A nanobody against a tick papain-family peptidase

We began with a 113-residue nanobody, predicted to sit across a helical stretch and the neighbouring loops of its target, a peptidase C1A papain C-terminal domain-containing protein from hard ticks (Ixodidae). The structures and outcomes here were all computed from models of the interface, and none was measured. Numbering runs sequentially along each chain, without an antibody numbering scheme.

Target sequence: MKFQDGQCKFKKEDIGATVTGYVRVRQYSEADLKKAVATVGPVSVAIDASRKSFQFYKEGVYDEKECSSTRLDHGVLAVGYGVRNETKYWLVKNSWGEGWGDKGYIYMSRDKNNQCGIATDATYPLV

Starting nanobody: DVQLVESGGGLVQPGGSLRLSCAASESIFRIDPLAWYRQGPGEQRELVAVILSRDIPNYADSVKGRFTISRDNAKNMVYLLMSNLRPEDTAVYYCNRLGDSPWGQGTQVTVSS

Predicted complex (target, then binder):
């Protein structure tokens, strides 16, 4: 199992980063994911990245009606959120390099029925 | 850096088939995703096929049903099987890690009667 392509940020003390546990954001709640991103910064999320539209994404707010909110296959980082042209989005950092997408990022629809499962399996580490 | 070297291009008649090969300088087992791009004369490079480590491929609409991307992790190879070729498929074809690796020289495919 691969947790996600991004990595959790840890504070090094003397030898390296350690993780003693994690917090799971309330499942299916984009509202709670928004609070988590606003409070702690990047949150690890799983999404359905199987659709061609995701893999061929270049720009704009991604709005894919056919992705699954429950069959998730790819871990990424939700690093921000906002509104663009009256469309709510998540700013998501992908792990496929800067040549993919919008310089390695994708803007994904927010508050549209947990699209692609972005709030289904969201976690961040305890500090 | 992973180096990816393309080969297998050539001149083929419309309706013909051709298999392109991409040799990797190191193991591709943990390299995900892998892709084929093409660039026609005076055009921008475009993505035509993508394969993930789970071997679930996706294709540009213009080639779906005619092209098949595959990978052989044991041989460190990625392939693009092109069938029912059309003049519009004429391009230099490149293998890449979705834009994340250096571009190779590519391999020329010319579809002409």
């Amino acid at each position: 199992m691969k947790f996600q392509d991004g990595q959790c940020k840890f504070k090094k003390e003397d030898i390296g980063a350690t993780v003693t546990g994690y917090v799971r954001v309330r499942q299916y709640s984009e509202a709670d994911l928004k609070k988590a991103v606003a409070t702690v910064g990047p949150v690890s999320v799983a999404i359905d990245a199987s659709r061609k539209s995701f893999q061929f994404y270049k720009e704009g707010v991604y709005d894919e009606k056919e992705c699954s909110s429950t069959r998730l296959d790819h871990g990424v980082l939700a690093v921000g959120y906002g509104v663009r042209n009256e469309t709510k989005y998540w700013l998501v950092k992908n792990s496929w390099g800067e040549g993919w997408g919008d310089k390695g990022y994708i803007y994904m629809s927010r508050d549209k029925n947990n699209q692609c499962g972005i709030a289904t399996d969201a976690t961040y580490p305890l500090v | 850096d992973v180096q990816l070297v393309e080969s297998g291009g050539g001149l083929v008649q419309p309706g013909g088939s051709l298999r392109l090969s991409c040799a990797a300088s190191e193991s591709i087992f943990r390299i995900d995703p892998l892709a084929w791009y093409r660039q026609g004369p005076g055009e921008q490079r475009e993505l035509v096929a993508v394969i993930l480590s789970r071997d679930i491929p996706n294709y540009a609409d213009s080639v779906k049903g005619r092209f098949t991307i595959s990978r052989d992790n044991a041989k460190n190879m990625v392939y693009l099987l092109m069938s029912n070729l059309r003049p519009e498929d004429t391009a230099v074809y490149y293998c890449n890690r979705l834009g994340d690796s250096p571009w190779g020289q590519g391999t020329q495919v010319t579809v002409s009667s």

In the starting model, the binder's L47 and V50 lay against target F56, while its P33, L52 and L98 gathered on target W96. Binder N58 rested on the target's K52 and Q55, with hydrogen bonds to Q55 and the backbone of S50. Target K52 also made a hydrogen bond to the binder's Y59 backbone and a salt bridge to its D61. Elsewhere, binder R54 paired with target D73, and binder D100 touched target G97. We compared each mutant with the best design so far, which I'll call the baseline.

Let's begin with P33Y/N58W/D100H, which presumably made the binder inferior to the baseline at binding the target. The replacements fell in all three CDRs, at positions that had touched the target's W96, its K52 and Q55, and its G97. The mutant had no reliable predicted placement, so its new contacts were unknown. The larger rings may have crowded the interface, but we couldn't single one out.

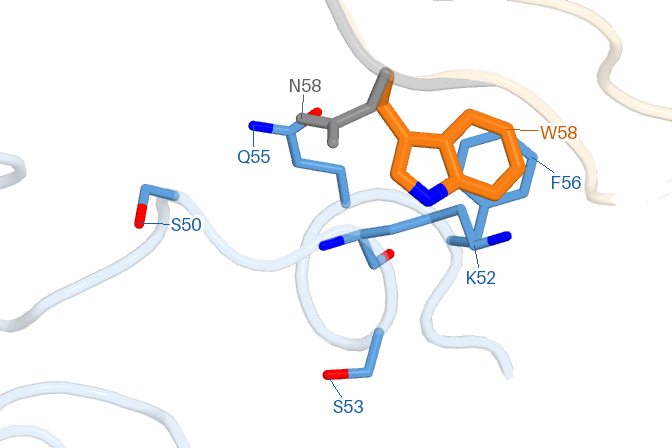
N58W near target S50, K52, Q55 and F56, with the mutant laid onto the baseline pose, the old side chain in gray, the new one in orange and target residues in blue. In every panel, a dashed line is a polar contact in that particular model; the text counts only contacts that most of the models share.

If L52I/R97M were made, binding would probably be compromised. The binder's L52 in CDR2 had leaned on target W96, which its R97 in CDR3 only grazed. Isoleucine branches closer to the backbone than leucine, and methionine removes a positive charge. Either could have mattered, and the mutant's position on the target was too uncertain to tell us.

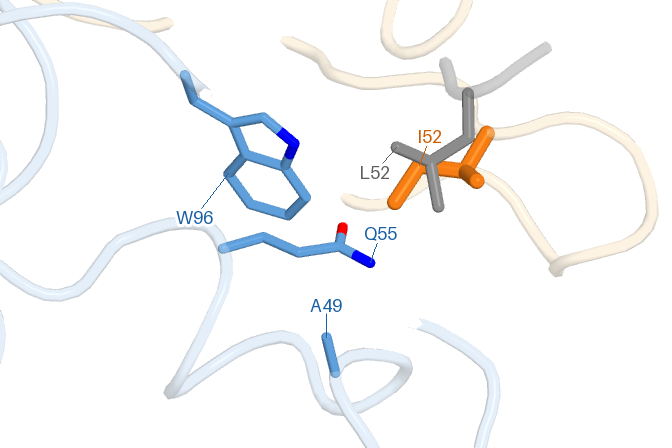
L52I beside target A49, Q55 and W96.

As a result of L52I/N58Y, predicted affinity decreased. Again, no dependable bound arrangement emerged. A tyrosine at binder position 58 might struggle to fit where the small asparagine had hydrogen-bonded to target S50 and Q55, though the isoleucine could also have been responsible.

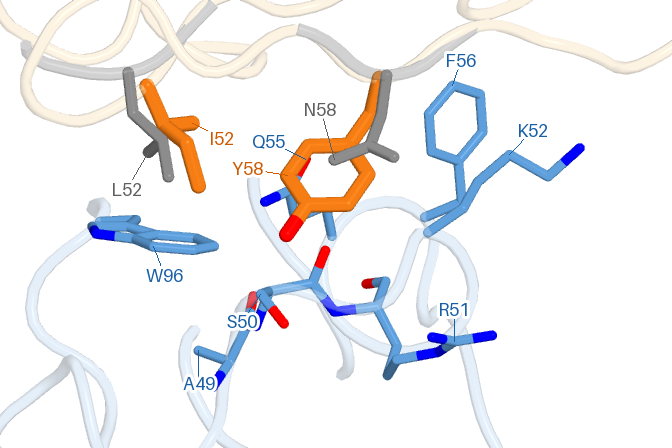
N58Y and L52I, laid onto the baseline pose, near target S50, K52, Q55 and W96.

N58H, on its own, presumably left the binder inferior to the baseline. Histidine can donate and accept hydrogen bonds, as asparagine does, yet the model couldn't settle on a placement. With tryptophan and tyrosine also in mind, I'd infer that the space beside target K52 and Q55 had little room for a ring.

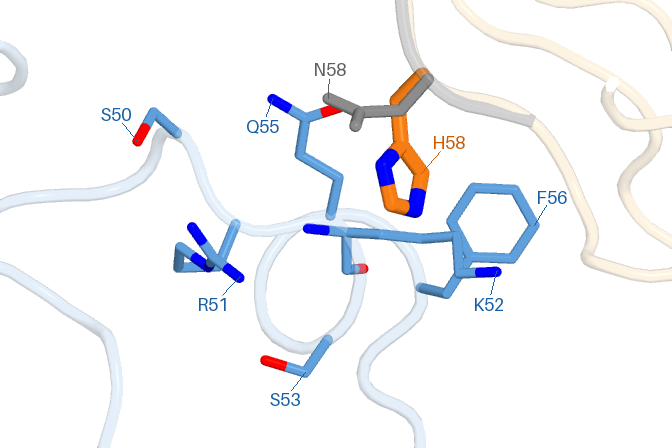
N58H, laid onto the baseline pose, near target S50, K52, Q55 and F56.

With L52W/R54G, binding would probably suffer. This put a bulky ring where the binder's leucine had met target W96, and removed the arginine that made a salt bridge and a backbone hydrogen bond with target D73. Without a trustworthy pose, we couldn't separate the effects of these two CDR2 replacements.

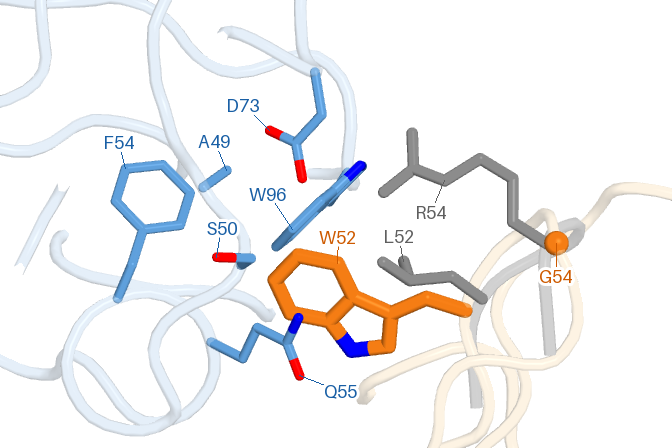
L52W and R54G, laid onto the baseline pose, near target Q55, D73 and W96.

Following S53T, predicted affinity fell. This CDR2 serine had no consistent contact with the target, yet one added methyl group left the complex poorly defined. The contacts didn't explain the result.

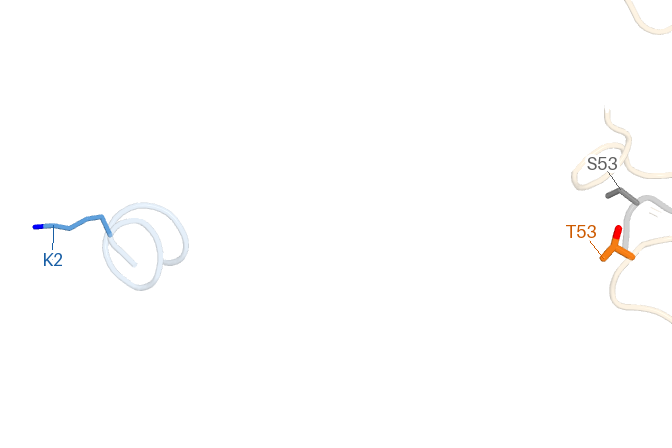
S53T with target K2.

Next came D32N/R54T/D100G, which was predicted to make the binder far superior to the baseline. The binder gave up a faint CDR1 touch on target W96, its salt bridge to D73, and its CDR3 contact with G97. None of the new residues held a steady contact, but framework A60 now settled against target F56. Perhaps shedding these charged side chains let the nanobody seat itself better, although no single replacement could take the credit. Notice that a salt bridge was lost in a much better design. We carried all three replacements forward.

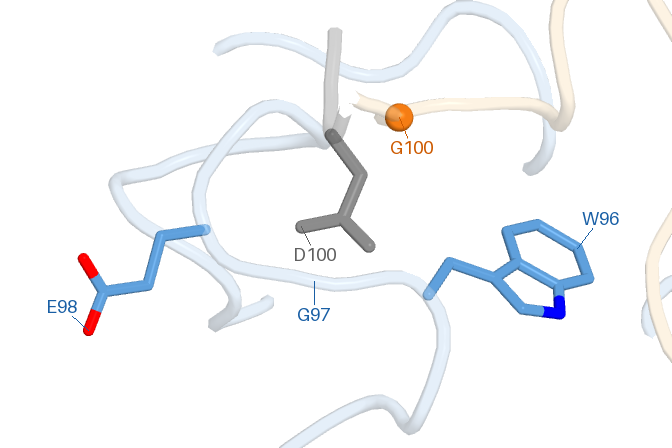
D100G beside target W96, G97 and E98.

If L98W/G99L were added, binding would probably be severely compromised. In the new baseline, binder L98 nestled against target Q55, W96 and W100, while binder G99 skimmed the target loop from W96 to W100. Enlarging both CDR3 residues left no credible placement, suggesting that this part of the interface was already full.

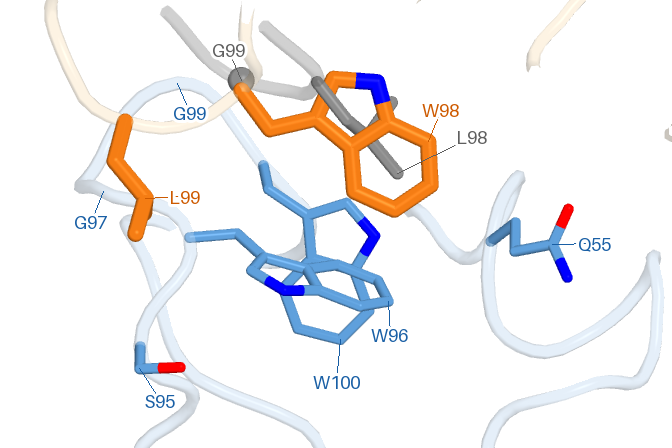
L98W and G99L, laid onto the baseline pose, near target Q55, W96 and W100.

As a result of T54S/N58S, predicted affinity increased. Binder position 54 stayed clear of the target. At 58, serine kept the contact with target K52 and the hydrogen bond to Q55, while losing the bond to the S50 backbone. A small polar side chain plausibly suited a spot where rings had fared poorly, though the two serines weren't tested separately. Both joined the baseline.

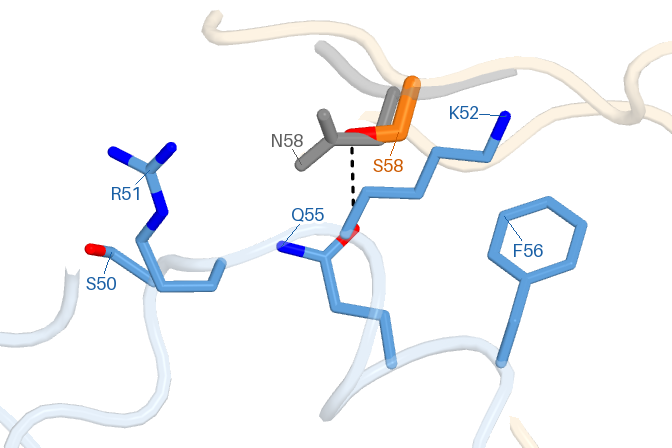
N58S beside target S50, K52, Q55 and F56.

In terms of binding the target, G100M presumably made the binder far inferior to the baseline. The glycine at this CDR3 position had only brushed target W96, and with methionine the pose became unreliable. Glycine takes up little room and permits unusual backbone angles, and the loop may have needed either property.

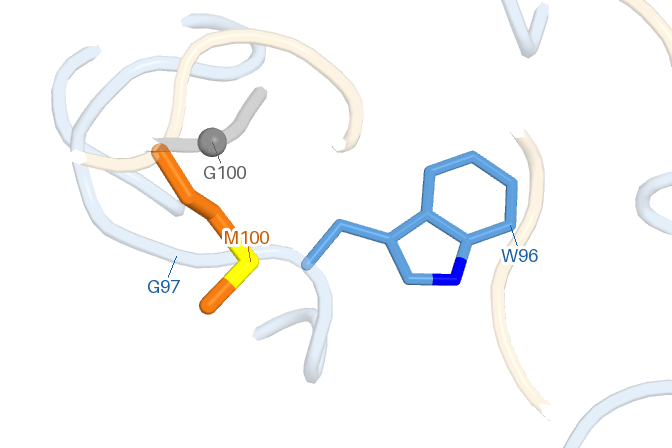
G100M, laid onto the baseline pose, near target W96 and G97.

If G99Y were made, binding would probably be badly impaired. The binder's glycine had lightly touched the target's W96, G97, G99 and W100. You might expect tyrosine to stack against those tryptophans, but no convincing complex appeared. The light contact may have meant that the loops passed too closely to admit a side chain.

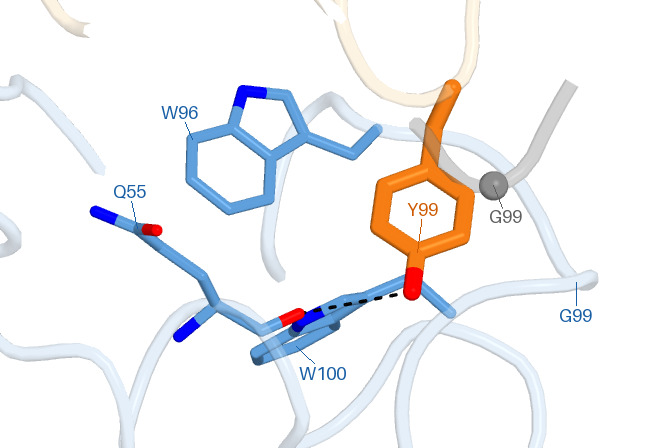
G99Y beside target Q55, W96, G99 and W100.

With L52A/Y59F, predicted affinity decreased. By now, binder L52 lay against target S50 and Q55, and alanine retained only a slight touch on Q55. Phenylalanine at 59 kept the hydrogen bond to target K52, which came from the binder's backbone. The lost leucine packing was the visible explanation, though the missing tyrosine hydroxyl might also have counted.

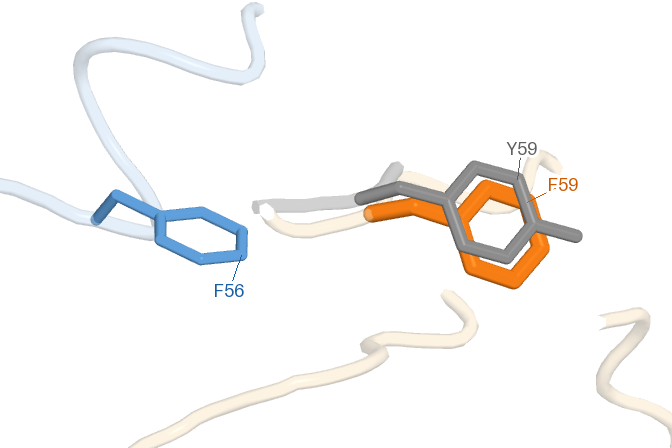
Y59F near target F56.

P57T presumably made the binder superior to the baseline. Neither proline nor threonine at this CDR2 position kept a steady contact with the target, so the contacts offered no explanation. Removing proline's constraint might have helped the neighbouring S58 and Y59 settle, but that was only a guess. We kept the threonine.

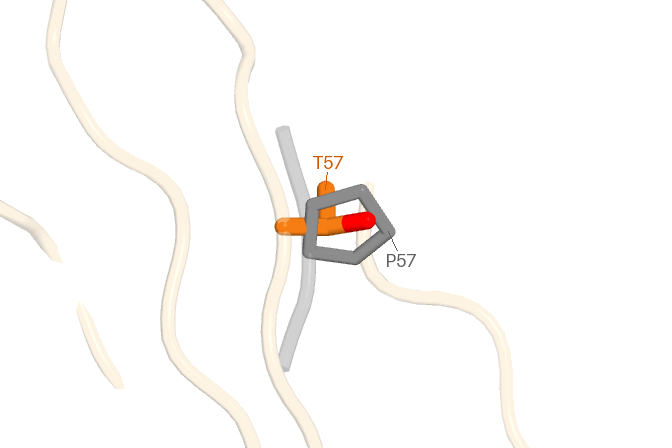
P57T, with no target residue close enough to be drawn.

Were L52T/G100F made, binding would probably be greatly weakened. Threonine shortened the binder side chain lying on target S50 and Q55, while phenylalanine replaced the glycine beside target W96. The mutant couldn't be placed with confidence. The result echoed G100M, so bulk at position 100 was a reasonable suspect, without clearing the threonine.

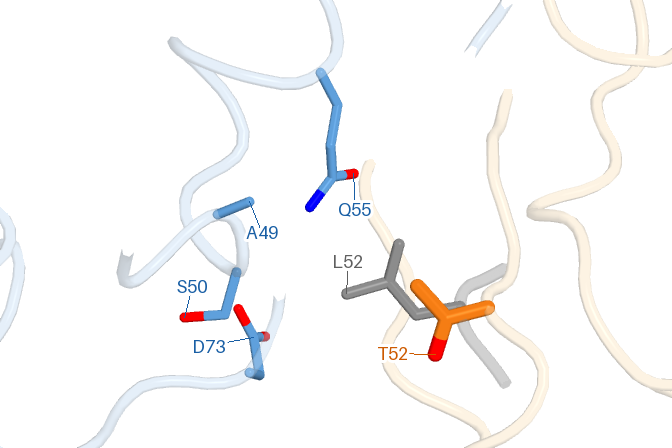
L52T, laid onto the baseline pose, near target A49, S50, Q55 and D73.

As a result of L52M/G99F, predicted affinity dropped sharply. Methionine offered a flexible substitute for the leucine on target S50 and Q55, and phenylalanine put a ring where the binder had skimmed target W96 and W100. The bound position was again unresolved. Like leucine and tyrosine before it, phenylalanine may have overfilled position 99, so we learned little about the methionine.

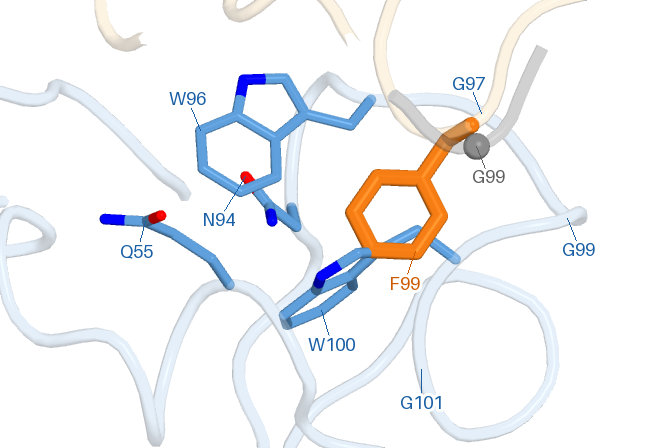
G99F, laid onto the baseline pose, near target Q55, W96, G99 and W100.

Y59N/L98V presumably left the binder inferior to the baseline. Asparagine at 59 preserved the backbone hydrogen bond to target K52. Valine at 98 still met target W96 and W100, but no longer reached Q55. Leucine's extra length seemed useful for spanning the target's helix and loop, although losing the ring at 59 may have contributed too.

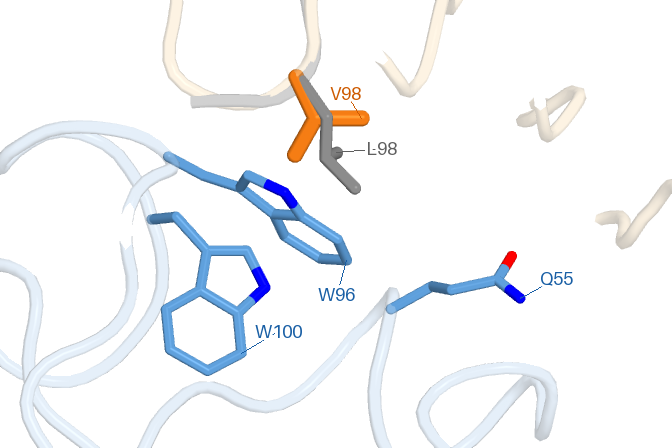
L98V beside target Q55, W96 and W100.

If V50S were made, binding would probably be heavily compromised. This CDR2 valine had pressed against target Q55 and F56. Serine formed a hydrogen bond to Q55 but lost the packing on both. I'd infer that a hydroxyl, which must give up its water to bind, was a poor exchange for nonpolar contact with a phenylalanine ring.

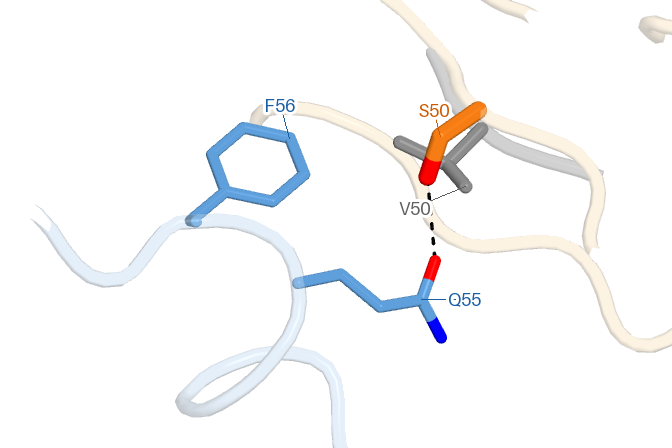
V50S beside target Q55 and F56.

That left D32N/R54S/P57T/N58S/D100G as the best design overall, with a confidently modelled interface and predicted binding far better than at the start.

Final nanobody: DVQLVESGGGLVQPGGSLRLSCAASESIFRINPLAWYRQGPGEQRELVAVILSSDITSYADSVKGRFTISRDNAKNMVYLLMSNLRPEDTAVYYCNRLGGSPWGQGTQVTVSS

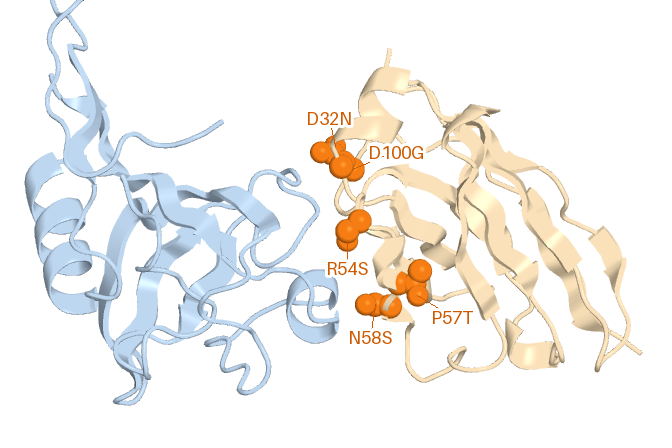
The whole final complex, with the target in pale blue, the binder in pale orange and the side chains that differ from the start as orange spheres.

So what did this target want? The predictions favored nonpolar cover for its aromatic residues: binder L47, V50 and A60 on target F56, binder P33 on target W96, and binder L98 reaching across target Q55, W96 and W100. The valine at 50 had the most direct support. Leucine also remained the choice at binder position 52, against target S50 and Q55, though its alternatives were only tried alongside other replacements.

Around the target's K52 and Q55, the predictions favored a small polar residue at binder position 58, with the backbone of Y59 and the acid of D61 holding the lysine. They favored glycine at binder positions 99 and 100, beside the target's tryptophan loop, and threonine over proline at 57, while the salt bridge to target D73 appeared dispensable. What they discouraged was a ring at 58, added bulk at 99 or 100, and trading the nonpolar contact at 50 for a hydrogen bond.